Q: What are the two sequences?

A: The target is a DUF4326 domain-containing protein, possibly just one domain of it: MPERIQRRRTKGWRMPEGAIYVGRPTKWGNPYALDIYRTDYPEYADQPGEWRRMATSDFHGLVTGRWDRFDDIPDYPRDAITELRGHDLVCWCPLDQPCHADVLLELANA

The starting design is a 63-residue minibinder: MPRALLRLRRMANYLSDKYGFTEAQARELMEYAYELYMTPGLGGNEALRRLHRRAMRIVARSR

Co-folded model of the target and the binder:
Amino acid sequence: MPERIQRRRTKGWRMPEGAIYVGRPTKWGNPYALDIYRTDYPEYADQPGEWRRMATSDFHGLVTGRWDRFDDIPDYPRDAITELRGHDLVCWCPLDQPCHADVLLELANA
Amino acid sequence: MPRALLRLRRMANYLSDKYGFTEAQARELMEYAYELYMTPGLGGNEALRRLHRRAMRIVARSR
Repeated sequence: MPERIQRRRTKGWRMPEGAIYVGRPTKWGNPYALDIYRTDYPEYADQPGEWRRMATSDFHGLVTGRWDRFDDIPDYPRDAITELRGHDLVCWCPLDQPCHADVLLELANA
Repeated sequence: MPRALLRLRRMANYLSDKYGFTEAQARELMEYAYELYMTPGLGGNEALRRLHRRAMRIVARSR
């Protein structure tokens, strides 16, 4: 089963063979940046994982078409998500936190 | 998209995912978010409180 892998800054860490980095600034990056949620929902400062959950939830709506009736949604190459099938996906997000890469794994391997 | 509408839409989406709403339930909450945005004179924080209350009604109805 393809997995999410956390990218690390530690010396010696390197991208596993065949894995795809899906963070910014690649075309797979989540257009819903965490700073937006920190600004708009400061009441969650004691629970910053909820900001990640909000960003991940917005991403899910984007790639599943829930937002298609709105005129100003971010562009995203969702027709190309099948290219990620079978690949482990790499992002900076801690593995115990929500991440848009989890959404991409689900959709690409469905 | 106006910031006030974005705040309500994001909260509706978050609550729908948090409580595992069906597509119909998520649509109900999202449509209510739009109603709140369109309500003249309604403050943003009060709109968010009403949105939370509607989400809780959906949760209660589903149990």

Q: Where do they meet?

A: The target site combines acidic D40, E50 and D58, basic R53 and R66, aromatic Y41, W67 and F70, and neighbours such as M54 and S57. The binder approaches mainly with its first helix. None of these binders has been made or tested; structures and binding effects alike are computed.

Q: Take the starting design as the parent sequence. With L6→K and N13→S, would it lose its grip?

A: No, its predicted grip stays about the same. Both mutations are in the first helix. L6 only grazes target Y41, whereas K6 forms a salt bridge with target D72. N13 hydrogen-bonds to target S57, D58 and R66; the shorter serine keeps only S57 as a bonding partner, while still resting against target W67. Binder R9 also pairs with target D58, and binder Y34 meets target R69. Gains may offset losses, and the parent sequence stays.

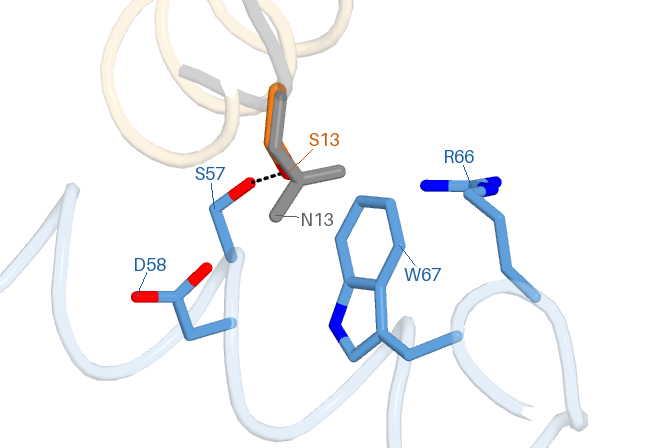
N13→S beside target S57, D58, R66 and W67, with the old side chain gray, the new one orange and target residues blue. The close-ups each come from a single predicted structure, whose polar contacts are dashed; the discussion ignores those that don't recur across predictions.

Q: How does binding shift, if at all, with N13→T and Y14→L?

A: It is predicted to shift downward, so neither is kept. Y14, also in the first helix, hydrogen-bonds to target E50 and lies against target R53 and M54. Leucine cannot make that bond, and threonine is shorter than asparagine and less suited to a helix. The variant has no reliable pose, and either mutation could be responsible.

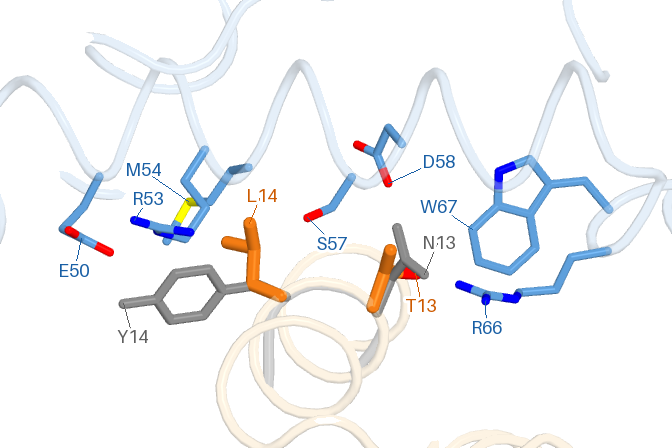
N13→T and Y14→L laid onto the parent's pose, with target E50, R53, M54, S57, D58, R66 and W67.

Q: After A26→D, does the binder attach better?

A: No, it is predicted to attach about as before. A26, in the second helix, has no stable contact. Aspartate could complement target R66 in charge but only brushes it, and is not carried forward.

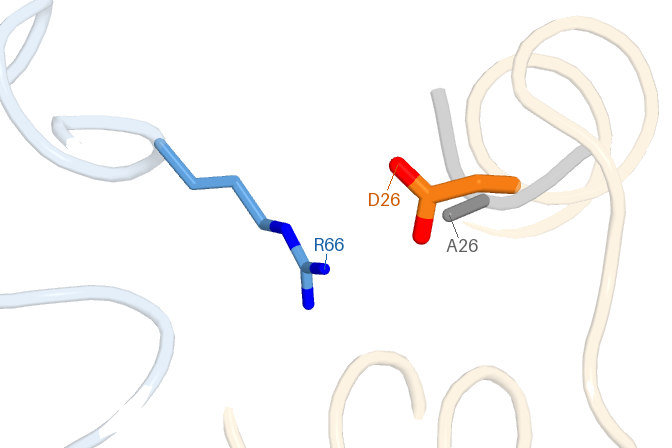
A26→D near target R66.

Q: Do R10→L and N13→H together favour or disfavour binding?

A: They disfavour it in the prediction and are dropped. R10, in the first helix, forms salt bridges with target D40 and D58. Leucine removes that charge, while histidine puts a bulkier ring among N13's hydrogen-bond partners. Either could hurt, and the new pose is too uncertain to say more.

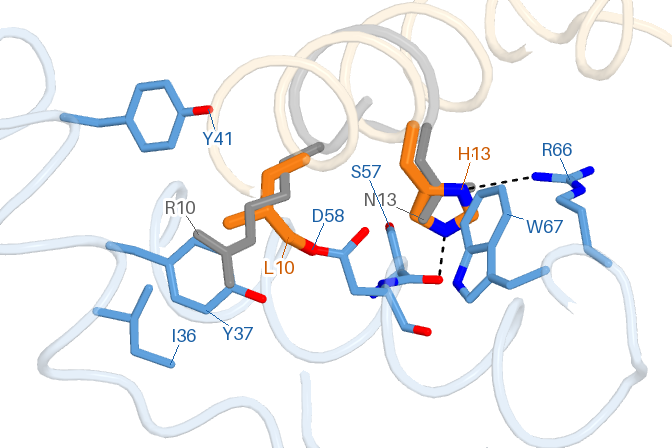
R10→L and N13→H with target I36, Y37, Y41, S57, D58, R66 and W67.

Q: Would D17→N loosen the grip?

A: No, the computed grip is about the same, though an uncertain pose leaves some doubt. D17, in the first helix, hydrogen-bonds to target S57 and pairs with target R66. Asparagine has a similar shape without the charge, hinting that this salt bridge is dispensable. The parent sequence is unchanged.

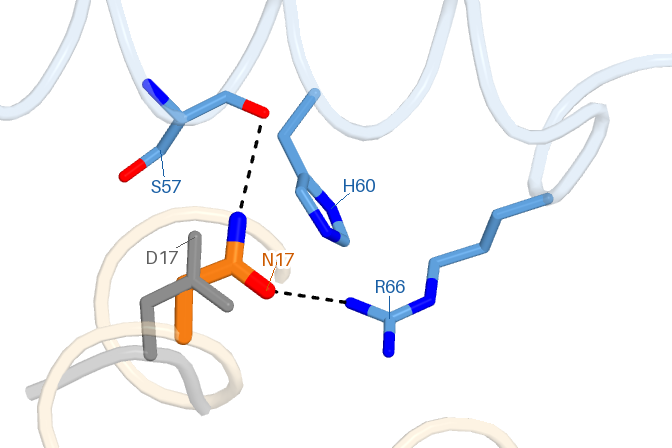
D17→N with target S57, H60 and R66.

Q: Does binding shift when the binder's own R53 is mutated, R53→A?

A: Predicted binding doesn't appreciably shift. Neither side chain at this third-helix position makes lasting contact with the target, which probably explains the indifference. The mutation is not kept.

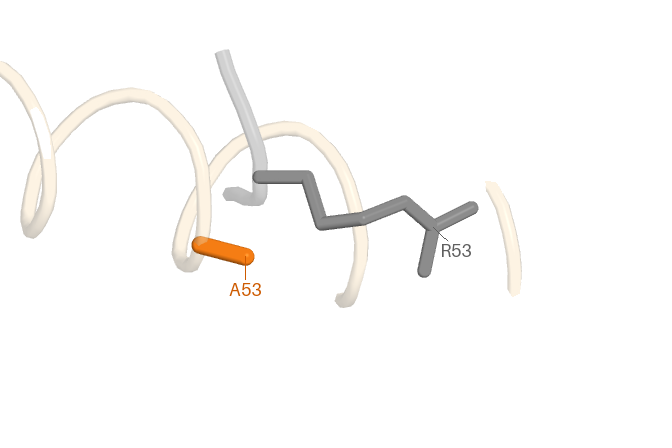
Binder R53→A, with no target residue close enough to draw.

Q: Does the binder attach better after R9→Y?

A: Yes, it is predicted to attach better, and this becomes the parent sequence. R9, in the first helix, lies against target W67 and F70 without a salt bridge. Tyrosine rests on F70, and a ring may suit this aromatic patch better than a flexible, charged chain. Meanwhile binder R10 settles against target D58 and gives up its bridge to target D40.

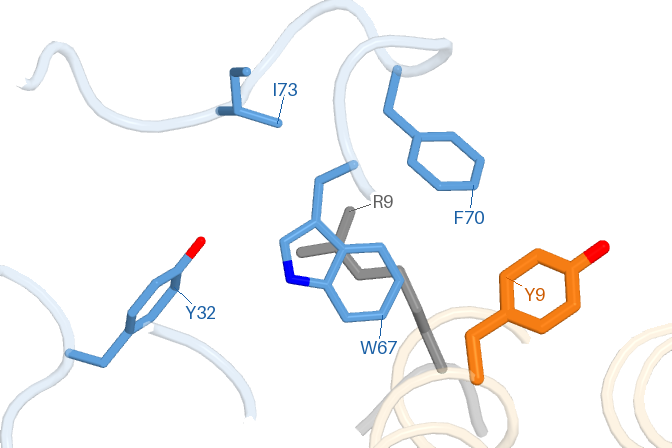
R9→Y with target Y32, W67, F70 and I73.

Q: Do E23→D and H52→R favour or disfavour binding?

A: Together they favour predicted binding, and both enter the parent sequence. In the second helix, E23 pairs with target R66, a contact the shorter aspartate loses. In the third, H52 has no steady partner, but the long, positive arginine reaches target E43. Binder K18 also comes to lie against target R53. The new salt bridge is a plausible cause, but neither mutation appears alone.

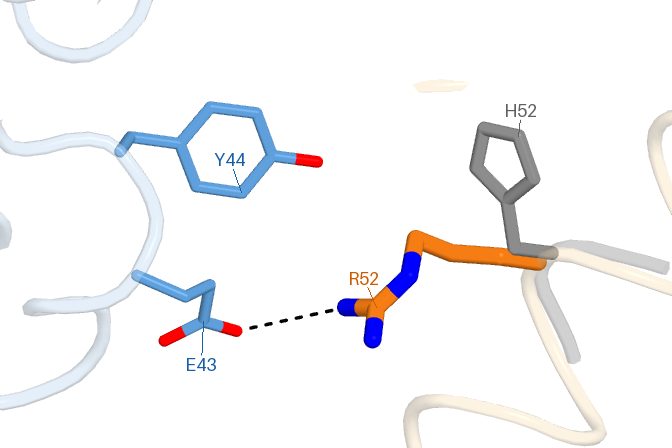
H52→R with target E43 and Y44.

Q: Would the R10→K variant lose grip?

A: Yes, its modelled grip loosens, so arginine stays. Lysine keeps both the packing and the salt bridge with target D58, yet binder Y14 loses touch with target Y44, and binder K18 with target R53. Charge alone seems insufficient; arginine's broad, flat end may seat the helix better.

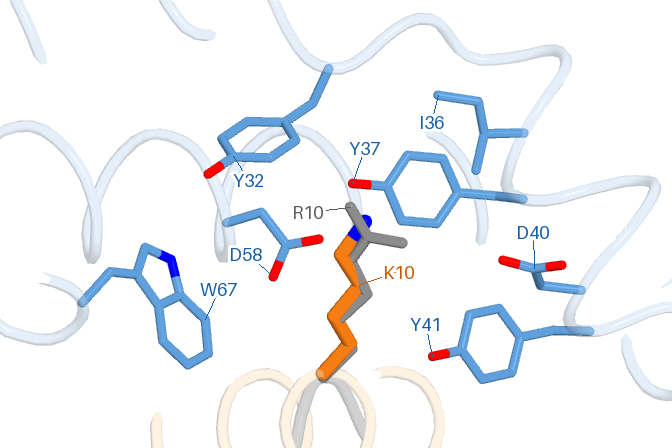
R10→K with target Y32, I36, Y37, D40, Y41, D58 and W67.

Q: Which way does binding shift with R3→I?

A: Upward, by prediction, making this the parent sequence. R3, in the opening loop, forms a salt bridge with target D40, while isoleucine makes no stable contact. The benefit looks indirect: binder L5 now meets target F70, and binder L6 meets target W67 and F70. Binder M1 leaves target F70, M11 leaves target Y44, and R7 loses a backbone hydrogen bond with target Y41. Releasing the loop may let the leucines settle onto the aromatic patch.

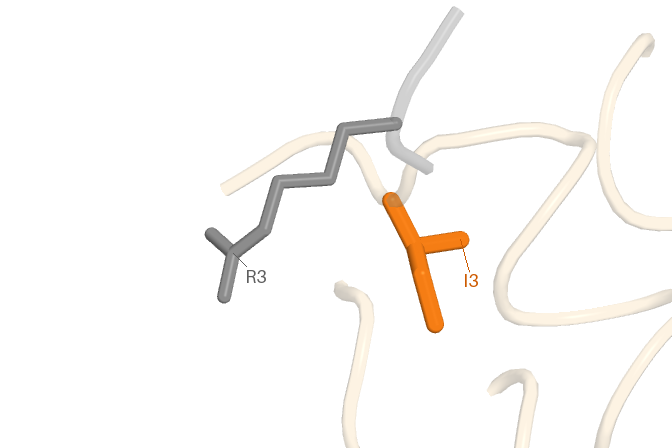
R3→I with the old binder laid onto the new pose and no target residue close enough to draw.

Q: After M11→G, does the binder attach better?

A: No, it is predicted to attach far less well, with no dependable pose, and M11 stays. This methionine lies against target Y41 from the middle of the first helix. Glycine removes the side chain and tends to destabilize helices, so both packing and shape may suffer.

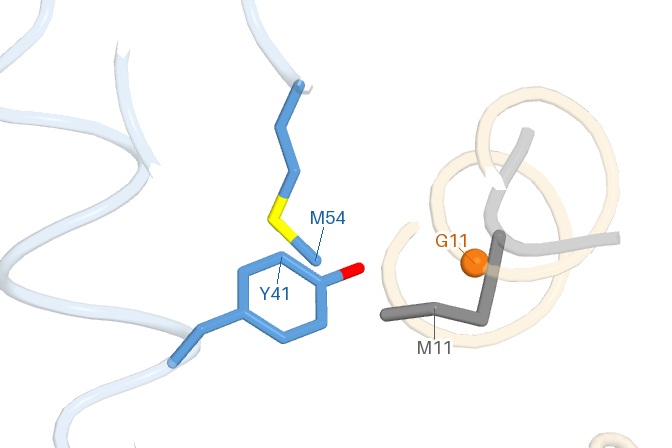
M11→G with target Y41 and M54.

Q: Do R7→N and Y14→D favour or disfavour binding?

A: They strongly disfavour it in the model and are discarded. R7, in the first helix, lies along target D40 and hydrogen-bonds to target Y41; asparagine has much less reach. Aspartate removes Y14's ring and would bring a negative charge near target E50. No trustworthy pose emerges, and the two effects cannot be separated.

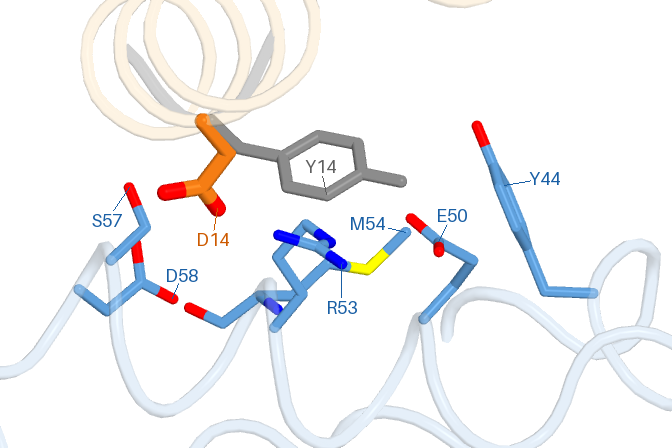
Y14→D laid onto the parent's pose, with target Y44, E50, R53, M54, S57 and D58.

Q: Would R10→K with N13→G cost the binder its grip?

A: Yes, the predicted grip loosens greatly, the pose becomes uncertain, and neither is kept. R10 now sits against target D58 and W67, while N13 hydrogen-bonds to target S57 and R66. Lysine was already unfavourable in an earlier parent; glycine probably adds to the damage by removing those side-chain bonds and making the helix more flexible.

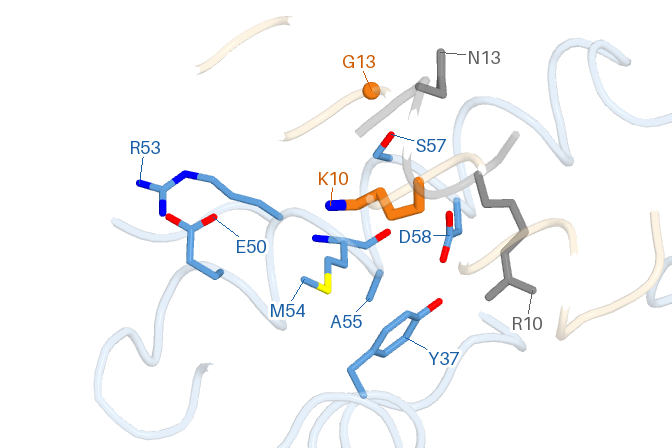
R10→K and N13→G with target Y37, E50, R53, M54, A55, S57 and D58.

Q: How does binding shift with Y14→T?

A: The prediction shifts far downward, so the parent sequence stands. Threonine has a hydroxyl, but is probably too short to reach target E50 or cover target R53 and M54 as tyrosine does. The variant finds no convincing pose.

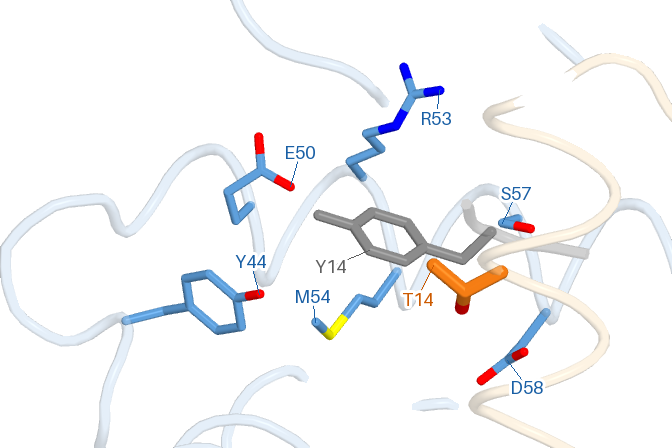
Y14→T with target Y44, E50, R53, M54, S57 and D58.

Q: Does the binder attach better with Y14→L and K18→L?

A: No, predicted attachment is much poorer, and both are dropped. K18, one helical turn from Y14, forms a salt bridge with target E50 and rests on target R53. Two leucines would leave E50 without either polar partner. The pose is unreliable, and K18's own share is unknown.

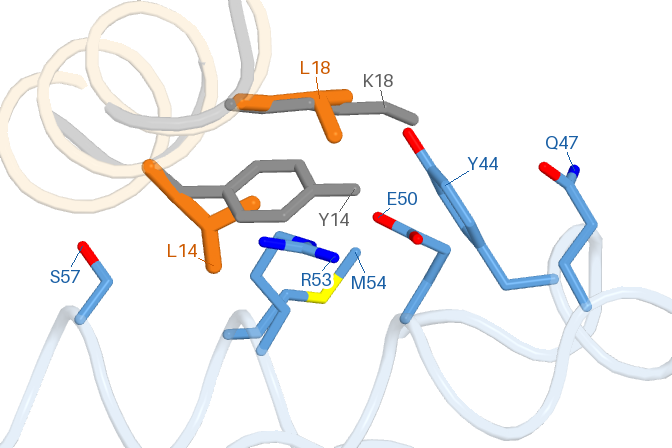
Y14→L and K18→L laid onto the parent's pose, with target Y44, Q47, E50, R53, M54 and S57.

Q: Does Y14→F favour or disfavour binding?

A: It strongly disfavours computed binding and leaves the pose in doubt, so tyrosine remains. Phenylalanine keeps the ring and lacks only the hydroxyl that bonds to target E50. Taken with the threonine variant, this suggests the position needs a hydroxyl held at the far end of a ring.

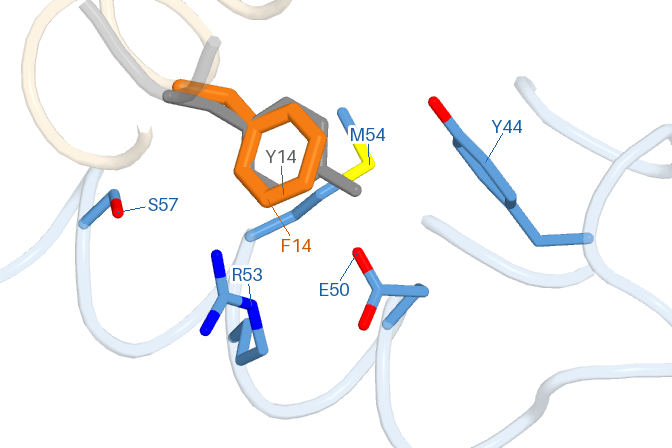
Y14→F with target Y44, E50, R53, M54 and S57.

Q: Would the N13→I variant lose grip?

A: Yes, its predicted grip is far looser, and it is set aside. The binder adopts a different pose, in which isoleucine has no steady contact. A branched, nonpolar side chain cannot replace N13's hydrogen bonds to target S57 and R66, and may fit poorly beside target W67.

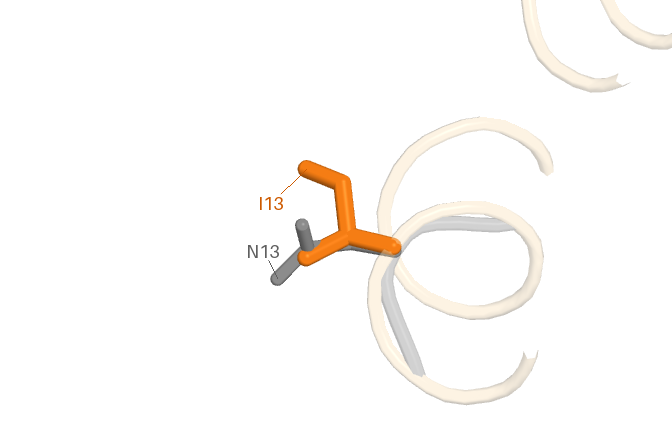
N13→I with the old binder laid onto the new pose and no target residue close enough to draw.

Q: How does binding shift with D17→M?

A: It is predicted to shift upward, and the mutation is kept. D17 hydrogen-bonds to target S57, whereas methionine lies across target S57 and H60. Binder N13 moves its hydrogen bond to the backbone of target S57 and no longer packs against target R66. Since asparagine at position 17 changed little, the gain probably comes from added packing, perhaps helped by methionine's preference for helices.

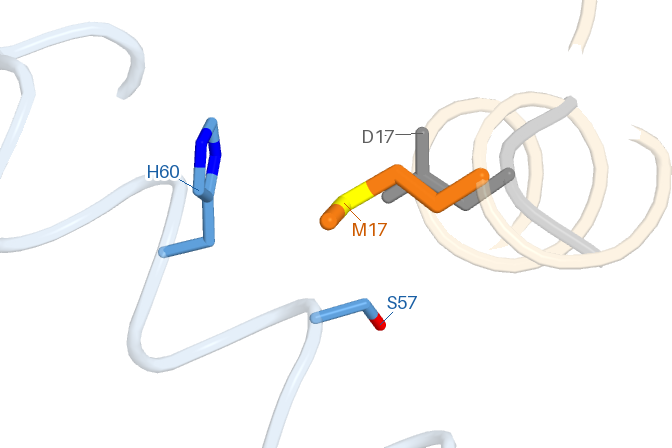
D17→M with target S57 and H60.

Q: Which design is best overall?

A: The one carrying R3→I, R9→Y, D17→M, E23→D and H52→R. It is predicted to bind far better than the start, with a confidently modelled interface: MPIALLRLYRMANYLSMKYGFTDAQARELMEYAYELYMTPGLGGNEALRRLRRRAMRIVARSR

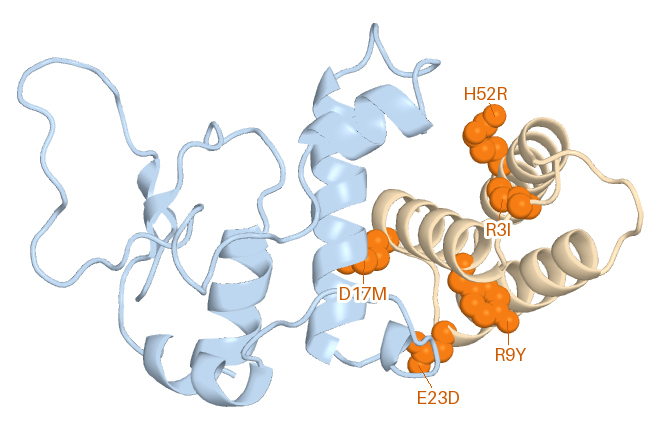
The final complex, with the target pale blue, the binder pale orange and side chains that differ from the start as orange spheres.

Q: What does this target want from a binder?

A: The predictions favour an interface carried by the first helix. At its core are binder R10 against target D58 and W67, M11 on target Y41, a small polar residue such as N13 bonding to target S57, and Y14 reaching target E50 while covering target R53 and M54.

Around that core, they favour binder L5, L6 and Y9 on the target's W67 and F70 patch, and M17 across target S57 and H60. Binder R7 meets target D40 and Y41, while K18 and R52 pair with target E50 and E43, though their individual contributions are unresolved.

They argue against lysine at binder position 10, glycine at 11, isoleucine at 13 and every replacement tried for Y14, even phenylalanine. Nor is every salt bridge worth keeping: predicted binding improves when binder R3 gives up target D40 and nonpolar packing takes over nearby.